Side-chain replacements in a nanobody against a toxin-antitoxin repressor

The target is the cytotoxic translational repressor of a toxin-antitoxin stability system from Pseudomonadota.

Target sequence: MTWTVILTGRAYKQLKKLPTTIQDLADAAIHDLEAAGPKPMGWDVRKTGDDEYRLRLTYRYRMRYRVVGGQLQIEVFYLGHRKDAYR

Starting nanobody, numbered sequentially along the chain: QVQLQESGGGLVQPGGSLRLSCAASGFIINLRSVGWFRQAPGKEREFVAASNLFRDTTNYADSVKGRFTISTDNAKNTVYLQMNSLNSGDTAVYYCAAGGLGSRDPSAPSSYYYWGQGTQVTVSS

Modelled complex:
């Protein structure tokens, strides 16, 4: 069973601006979300609302996403610094 | 579910052209490096072409440069390989592949996570 992971336009632009090492971590996290769904083992994940989650890439960087459409689909809507993750 | 499905293979005369298609489902191709490999009987898969839209890079094997063109249609989530000036050395099963965002070696099969089933291209005199 695999999950479809999509990024919002905002999250895609955010990803392009991140340091290469953080982009690589985000890639690994996206791959694991595809394989395991919204709570992949090996990542620090917290549920932050109805069908919303926050994954720690590093101390400073976060990925936020939601389960969408009631199906095996995850939408990443934030990739960036922890201080801006909830603004 | 993640899938890659190739189509467009067939029998063609030397000097002819074919366009291969690779429809992707379960992921978005503009987040990936995507590529084409080929395998003749009894040989290892060899690199043909790769594209990474996120990093804006394209690579070709020397044997196909100037004759083959990789492209993508993001609206259809599809990768293409336009093959021109075909010769008998191009006869093989062609495989579509998709990997991650990273700066991995595009010519190495180990750089790719997902593989299609392949489509046969036969160039016969």
């Amino acid at each position: 069973m695999t999950w479809t992971v999509i990024l919002t336009g905002r999250a895609y632009k955010q990803l392009k601006k991140l340091p290469t090492t953080i982009q690589d971590l985000a890639d690994a996290a996206i791959h694991d979300l595809e394989a395991a769904g919204p709570k992949p083992m090996g990542w620090d994940v917290r549920k932050t609302g109805d069908d919303e989650y926050r994954l720690r890439l590093t101390y400073r960087y976060r990925m936020r996403y939601r389960v969408v459409g009631g199906q095996l689909q995850i939408e990443v809507f934030y990739l960036g610094h922890r201080k801006d993750a909830y603004r | 579910q993640v899938q890659l499905q190739e189509s467009g293979g067939g029998l063609v005369q030397p000097g002819g052209s074919l366009r291969l298609s690779c429809a992707a489902s379960g992921f978005i191709i503009n987040l990936r490096s995507v590529g084409w490999f080929r395998q003749a009987p009894g040989k290892e898969r060899e690199f043909v072409a790769a594209s990474n839209l996120f990093r804006d890079t394209t690579n070709y094997a020397d044997s196909v440069k100037g004759r083959f063109t990789i492209s993508t249609d993001n609206a259809k989530n599809t990768v293409y390989l336009q093959m021109n000036s075909l010769n008998s050395g191009d006869t093989a099963v062609y495989y579509c592949a998709a990997g991650g965002l990273g700066s991995r070696d595009p010519s190495a099969p180990s750089s790719y996570y997902y593989w299609g089933q392949g489509t046969q291209v036969t160039v016969s005199s």

All structures and effects on binding described here are a model's predictions, not measurements.

1. The first mutant combined F54T and R55M in the binder's CDR2. F54 had rested against target Y12, L15, K16 and Q23, while R55 had made a hydrogen bond to Q23 and a salt bridge with D24. Bearing these replacements, the binder was predicted to bind less strongly, and the starting design remained the running best. The mutant could not be placed reliably on the target. Losing a broad aromatic surface, a positive charge or both could explain the decline.

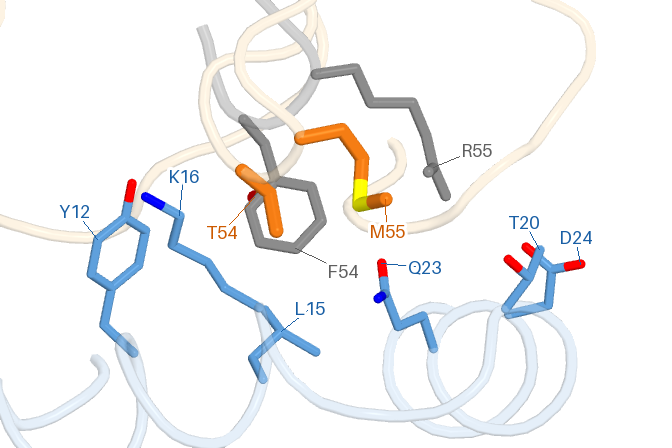
F54T and R55M near target Y12, L15, K16, Q23 and D24, with old side chains in gray, new ones in orange and target residues in blue. Each close-up shows one of several predicted models, with close polar atoms joined by dashes; the text follows the consensus of the predictions, so the two can differ.

2. F54W was paired with G102S in CDR3. Binder F54 had covered the patch around target Y12 and L15, whereas G102 had only grazed D24 and D27. In silico, the pair lowered affinity and was dropped. No trustworthy pose emerged. Tryptophan may have been too bulky for the patch, but the serine could also have been responsible.

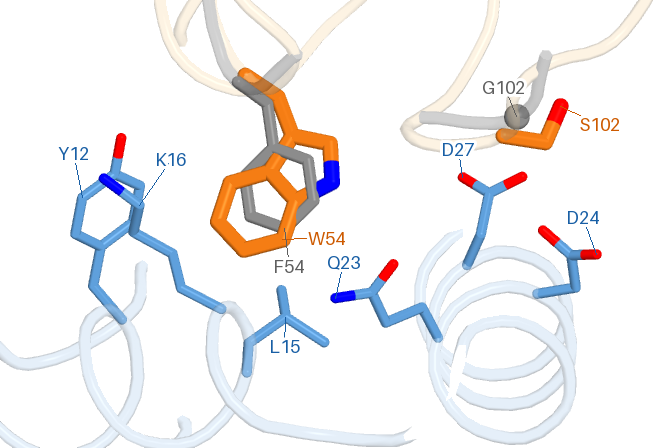
F54W and G102S with target Y12, L15, K16, Q23, D24 and D27.

3. G102R alone replaced the binder glycine that lay at the edge of target D24 and D27. For this variant, predicted binding persisted about unchanged, so the starting design stayed. An arginine might be expected to pair with those acidic residues, but the pose was too uncertain to show whether it did.

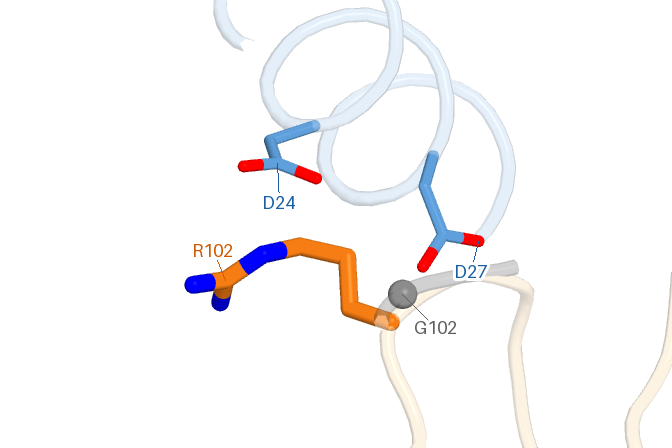
G102R beside target D24 and D27.

4. L101F changed a CDR3 leucine that had leaned on target D27 and made a backbone hydrogen bond to it. Bearing this replacement, the binder was modelled to bind more strongly, and it became the running best. F101 kept both interactions with D27 and also reached target L15, Q23, A26 and I30, although binder I28 lost contact with target I6. The larger, flat ring probably filled a partly hydrophobic space between helical residues that leucine had left open.

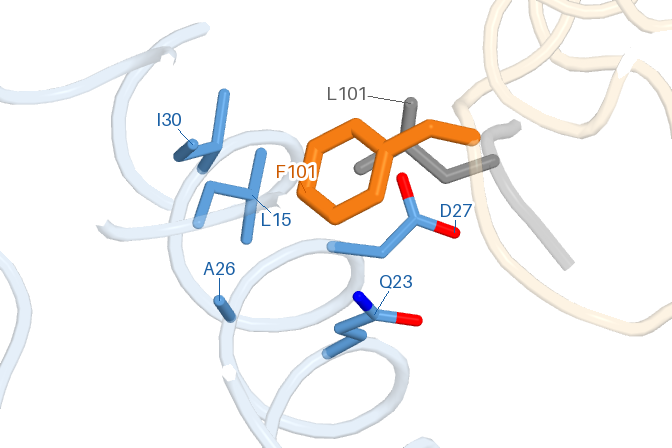
L101F among target L15, Q23, A26, D27 and I30.

5. I29L altered a CDR1 residue that had no consistent contact with the target. In silico, it left affinity about where it was and was not retained. The leucine made no lasting contact either, so exchanging one hydrophobic isomer for another here presumably changed little that the target could sense.

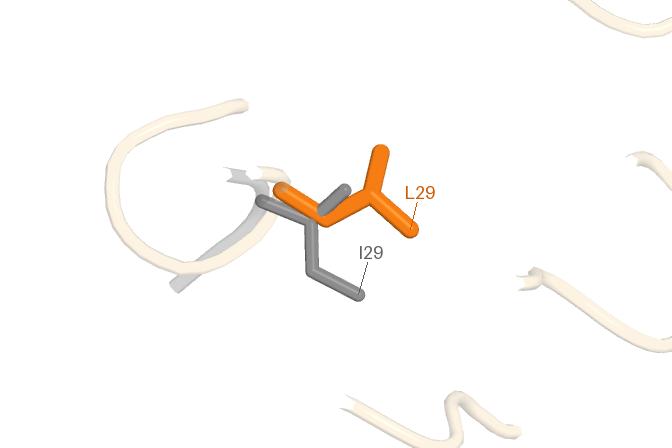
I29L, with no target residue near enough to draw.

6. D56G in CDR2 was combined with G102A. Binder D56 had not engaged the target, while G102 in the running best made a backbone hydrogen bond to target D27. For this variant, computed binding stayed much the same, and neither replacement was kept. G56 made no steady contact, and A102 preserved the hydrogen bond while touching D24 and D27. Binder R104 gained a salt bridge with D24, but R55 lost its bonds to Q23 and D24, and S103 its backbone bond to D24. These gains and losses may have cancelled.

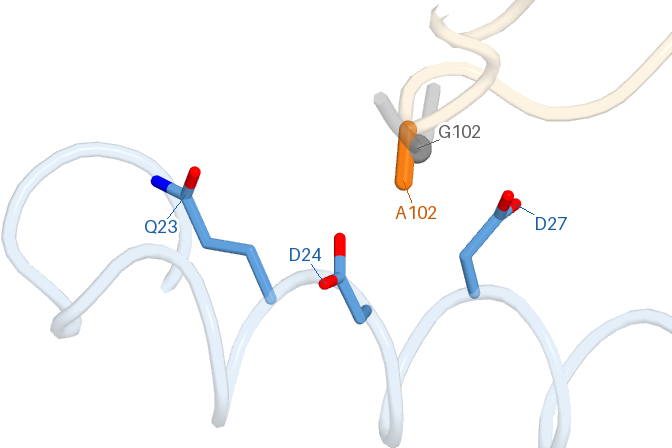
G102A in the D56G mutant, with target Q23, D24 and D27.

7. G102A was next paired with L53D, at a CDR2 position without regular target contact. The glycine had again contributed its backbone bond to target D27. Bearing both replacements, the binder was predicted to bind with similar strength, leaving the running best in place. D53 stayed out of the interface, and A102 behaved as before. Binder Y114 gained contact with target H31, while R55 released Q23 and D24, and F101 slipped away from I30. The contacts seemed to have been redistributed without net benefit.

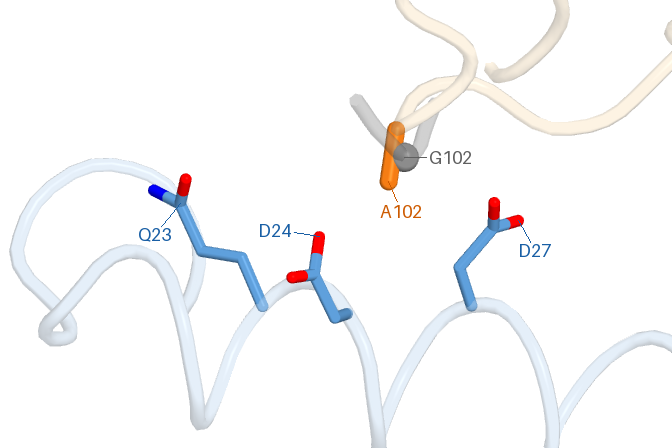
G102A in the L53D mutant, with target Q23, D24 and D27.

8. V34T in CDR1 accompanied G102A. Binder V34 had made no steady target contact, unlike G102 with its bond to D27. In silico, affinity was essentially unaltered, and the pair was set aside. T34 did not engage the target, while A102 kept the backbone bond and touched D24 and D27. Binder I28 regained target I6 and R104 paired with D24, but R55 lost Q23 and D24, and F101 lost I30. The recurring loss of R55's bonds at no overall cost suggested that they were dispensable in these mutants.

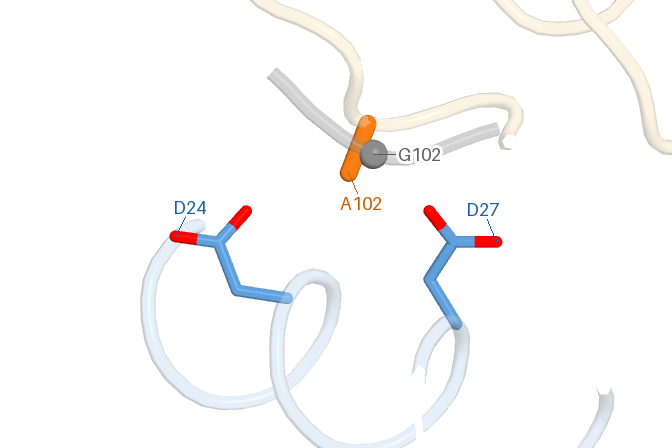
G102A in the V34T mutant, with target D24 and D27.

9. R32K and S33A changed neighboring CDR1 residues. Binder R32 had formed a salt bridge with target E34, and S33 had no persistent partner. For this variant, predicted binding improved, and both replacements joined L101F in the running best. Neither K32 nor A33 held a steady contact in this model, so the contacts did not explain the gain. An effect on loop shape was possible, but neither replacement could be credited individually.

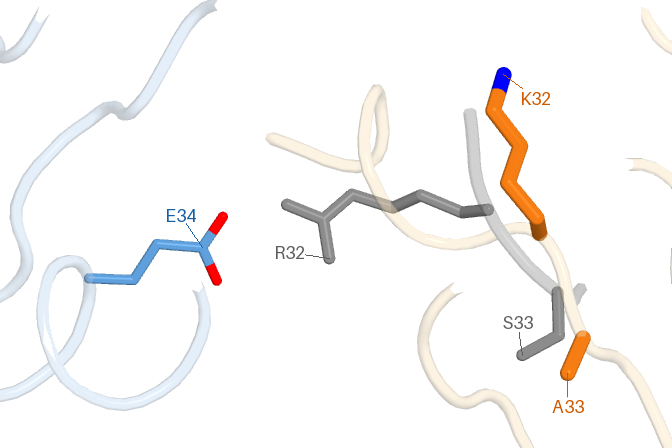
R32K and S33A near target E34.

10. F54K was combined with Y114F in CDR3. Binder F54 had lain against target Y12, L15, K16 and Q23, with a backbone hydrogen bond to K16, whereas Y114 had only brushed H31. Bearing these replacements, the binder was expected to bind far less strongly, and both were discarded. No dependable pose was found. Lysine would have put a positive charge on a largely hydrophobic patch beside target K16, a plausible cause, although the loss of the tyrosine hydroxyl was not tested separately.

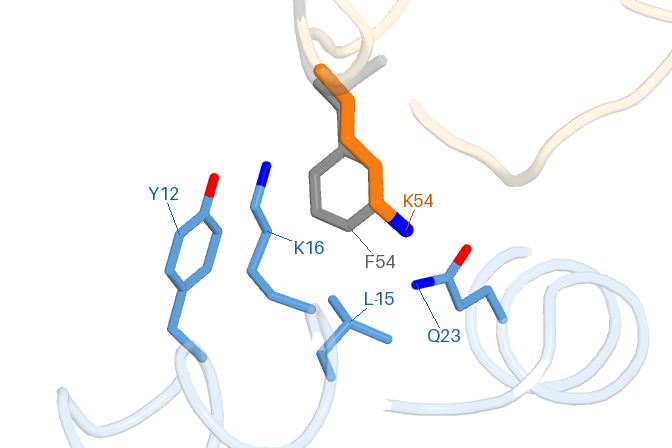
F54K laid onto the earlier design's pose, with target Y12, L15, K16 and Q23.

11. D105R and S110E replaced CDR3 residues that had both lacked stable target contacts. In silico, the pair raised affinity and was carried forward in the new running best. R105 and E110 made no stable target contacts either, leaving no direct explanation. The rearranged charges might have steadied the loop or better suited the acidic surface around target D24 and D27, but their separate contributions remained unknown.

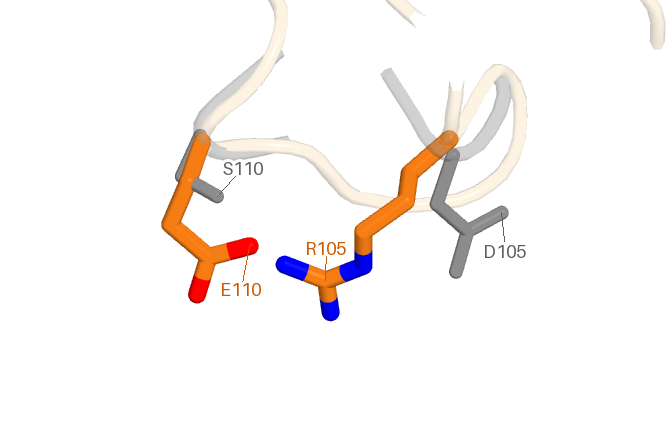
D105R and S110E, with the old binder laid onto the new pose and no target residue near enough to draw.

12. L31F in CDR1 was paired with F101S. Binder L31 had nestled against target L7 and Y12, and F101 against L15, Q23 and D27, with its backbone bonded to D27. For this variant, computed binding deteriorated sharply, so the running best stood. The model gave no reliable pose. Serine could hardly have covered the surface that the ring at 101 had occupied, and a new ring at 31 may have added crowding.

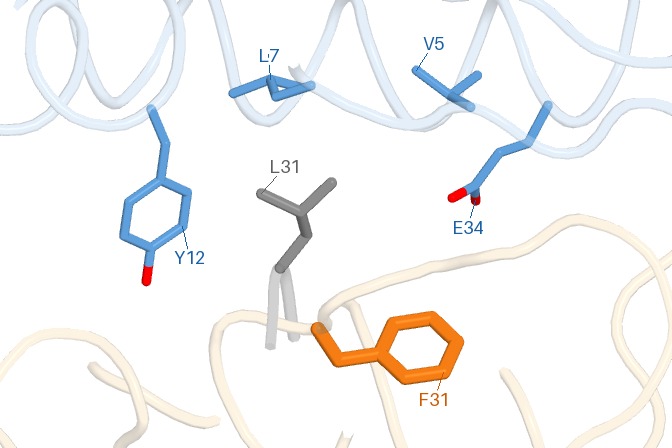
L31F laid onto the earlier design's pose, with target V5, L7, Y12 and E34.

13. F101N alone replaced the binder ring that had contacted target L15, Q23 and D27. Bearing this replacement, the binder was predicted to bind much less strongly, and it was not kept. N101 retained the backbone hydrogen bond to D27 but none of the packing. Binder F54 also lost its backbone bond to target K16, and G102 its bond to D27. The ring therefore appeared both to bury surface and to hold other parts of the binder in position, which a small polar amide could not do.

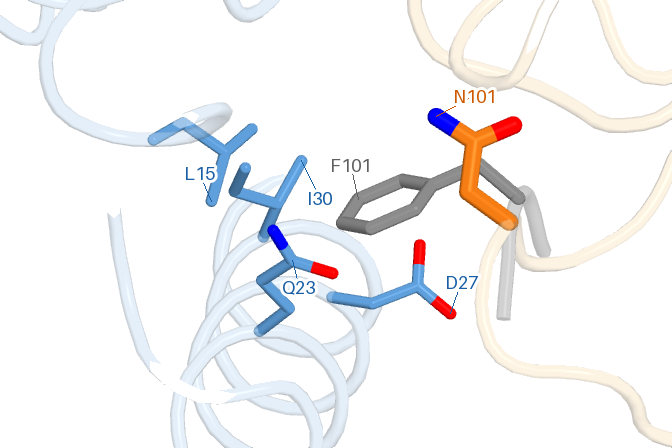
F101N with target L15, Q23, D27 and I30.

14. G102L gave a branched side chain to the binder position whose backbone had bonded to target D27. In silico, it lowered affinity greatly, and glycine stayed. L102 kept the bond and pressed against target Q23 and D24, so added contact did not mean better predicted binding. A bulky hydrophobic group may have shielded these polar residues from water without offering them a partner. Size alone seemed insufficient as an explanation, since arginine had been tolerated in the starting design, albeit in an uncertain pose.

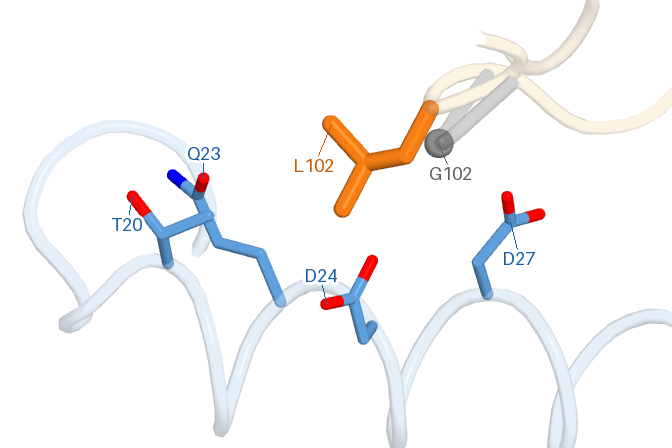
G102L beside target T20, Q23, D24 and D27.

15. G102H was combined with Y114M. Binder G102 had supplied its backbone bond to target D27, while Y114 in the running best lay against H31 and made a hydrogen bond to E34. For this variant, modelled binding deteriorated, and the pair was dropped. H102 kept the backbone bond, touched D24 and D27, and added a side-chain hydrogen bond to D27, but M114 had no steady contact. Losing the tyrosine's ring and hydroxyl may have outweighed any benefit, though histidine could itself have been unfavorable.

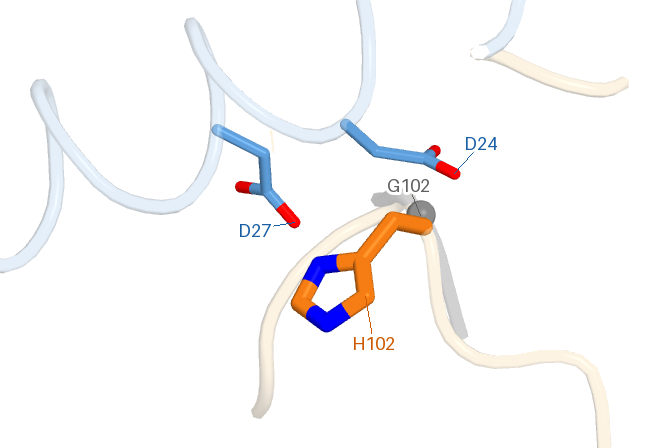
G102H beside target D24 and D27.

16. L31M was paired with R104F in CDR3. Binder L31 had touched target L7 and Y12, and R104 had formed a salt bridge with D24. Bearing these replacements, the binder was predicted to bind less strongly, and neither was adopted. M31 kept both partners and reached target L15, but F104 made no lasting contact, and binder I28 lost target T4. Removing the positive charge opposite D24 was a likely cost, although the methionine could not be judged separately.

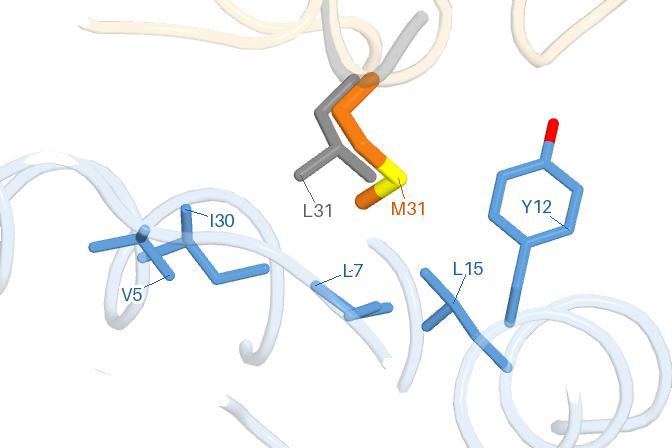
L31M among target V5, L7, Y12, L15 and I30.

17. G102A was tested alone, on the binder glycine bonded through its backbone to target D27. In silico, it made little difference to affinity and was not retained. A102 preserved the bond and rested against D27, while binder F101 lost contact with target Q23. As in the earlier pairings, a methyl group seemed to fit here without helping.

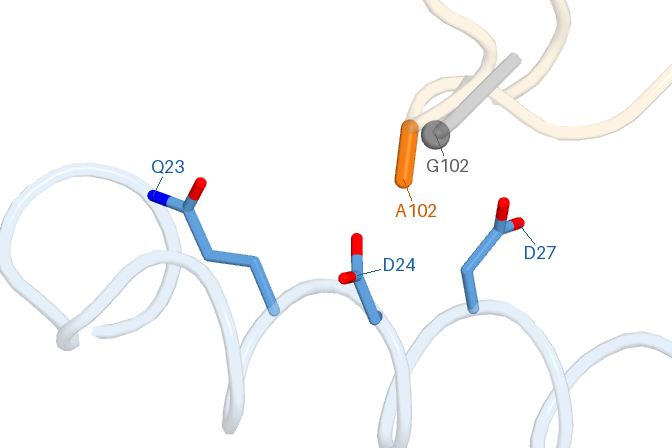
G102A with target Q23, D24 and D27.

The overall best was mutant 11, carrying R32K, S33A, L101F, D105R and S110E. Its predicted binding was far better than that of the starting design, and its interface was modelled with confidence.

Final sequence: QVQLQESGGGLVQPGGSLRLSCAASGFIINLKAVGWFRQAPGKEREFVAASNLFRDTTNYADSVKGRFTISTDNAKNTVYLQMNSLNSGDTAVYYCAAGGFGSRRPSAPESYYYWGQGTQVTVSS

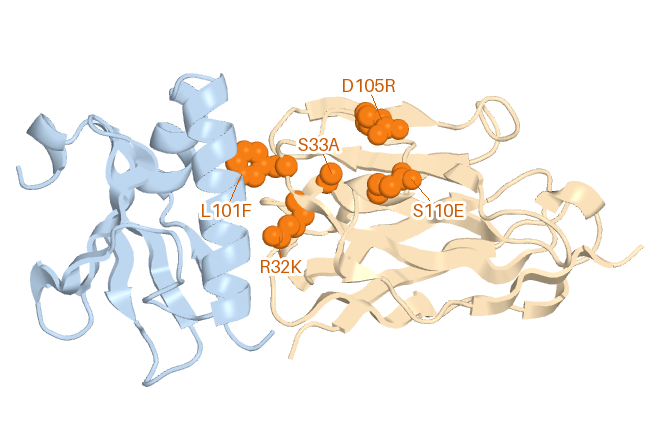
The final complex, with the target in pale blue, the binder in pale orange and side chains that differ from the start as orange spheres.

The predictions favored a hydrophobic center built on binder F101, against target L15, Q23 and D27, and F54, against Y12, L15, K16 and Q23. The evidence was clearest at 101, where phenylalanine outdid both leucine and asparagine. Every mutant lacking F54 fared worse, though each carried another replacement. Aliphatic side chains extended this surface, with binder I28 on target T4 and I6, and L31 on L7 and Y12.

Around that center, the final model placed positive charges opposite acidic ones, with binder R104 at target D24 and K32 at E34, a salt bridge not seen when the lysine was first introduced. Binder Y113 and Y114 lay against target H31, and the Y114 hydroxyl could bond to E34. Target D27 engaged the binder's backbone at 101 and 102, where glycine or alanine sufficed at the latter position. The predictions argued against small polar residues at 101 and leucine at 102 and, less directly, against giving up F54, the charge at 104 or the tyrosine at 114.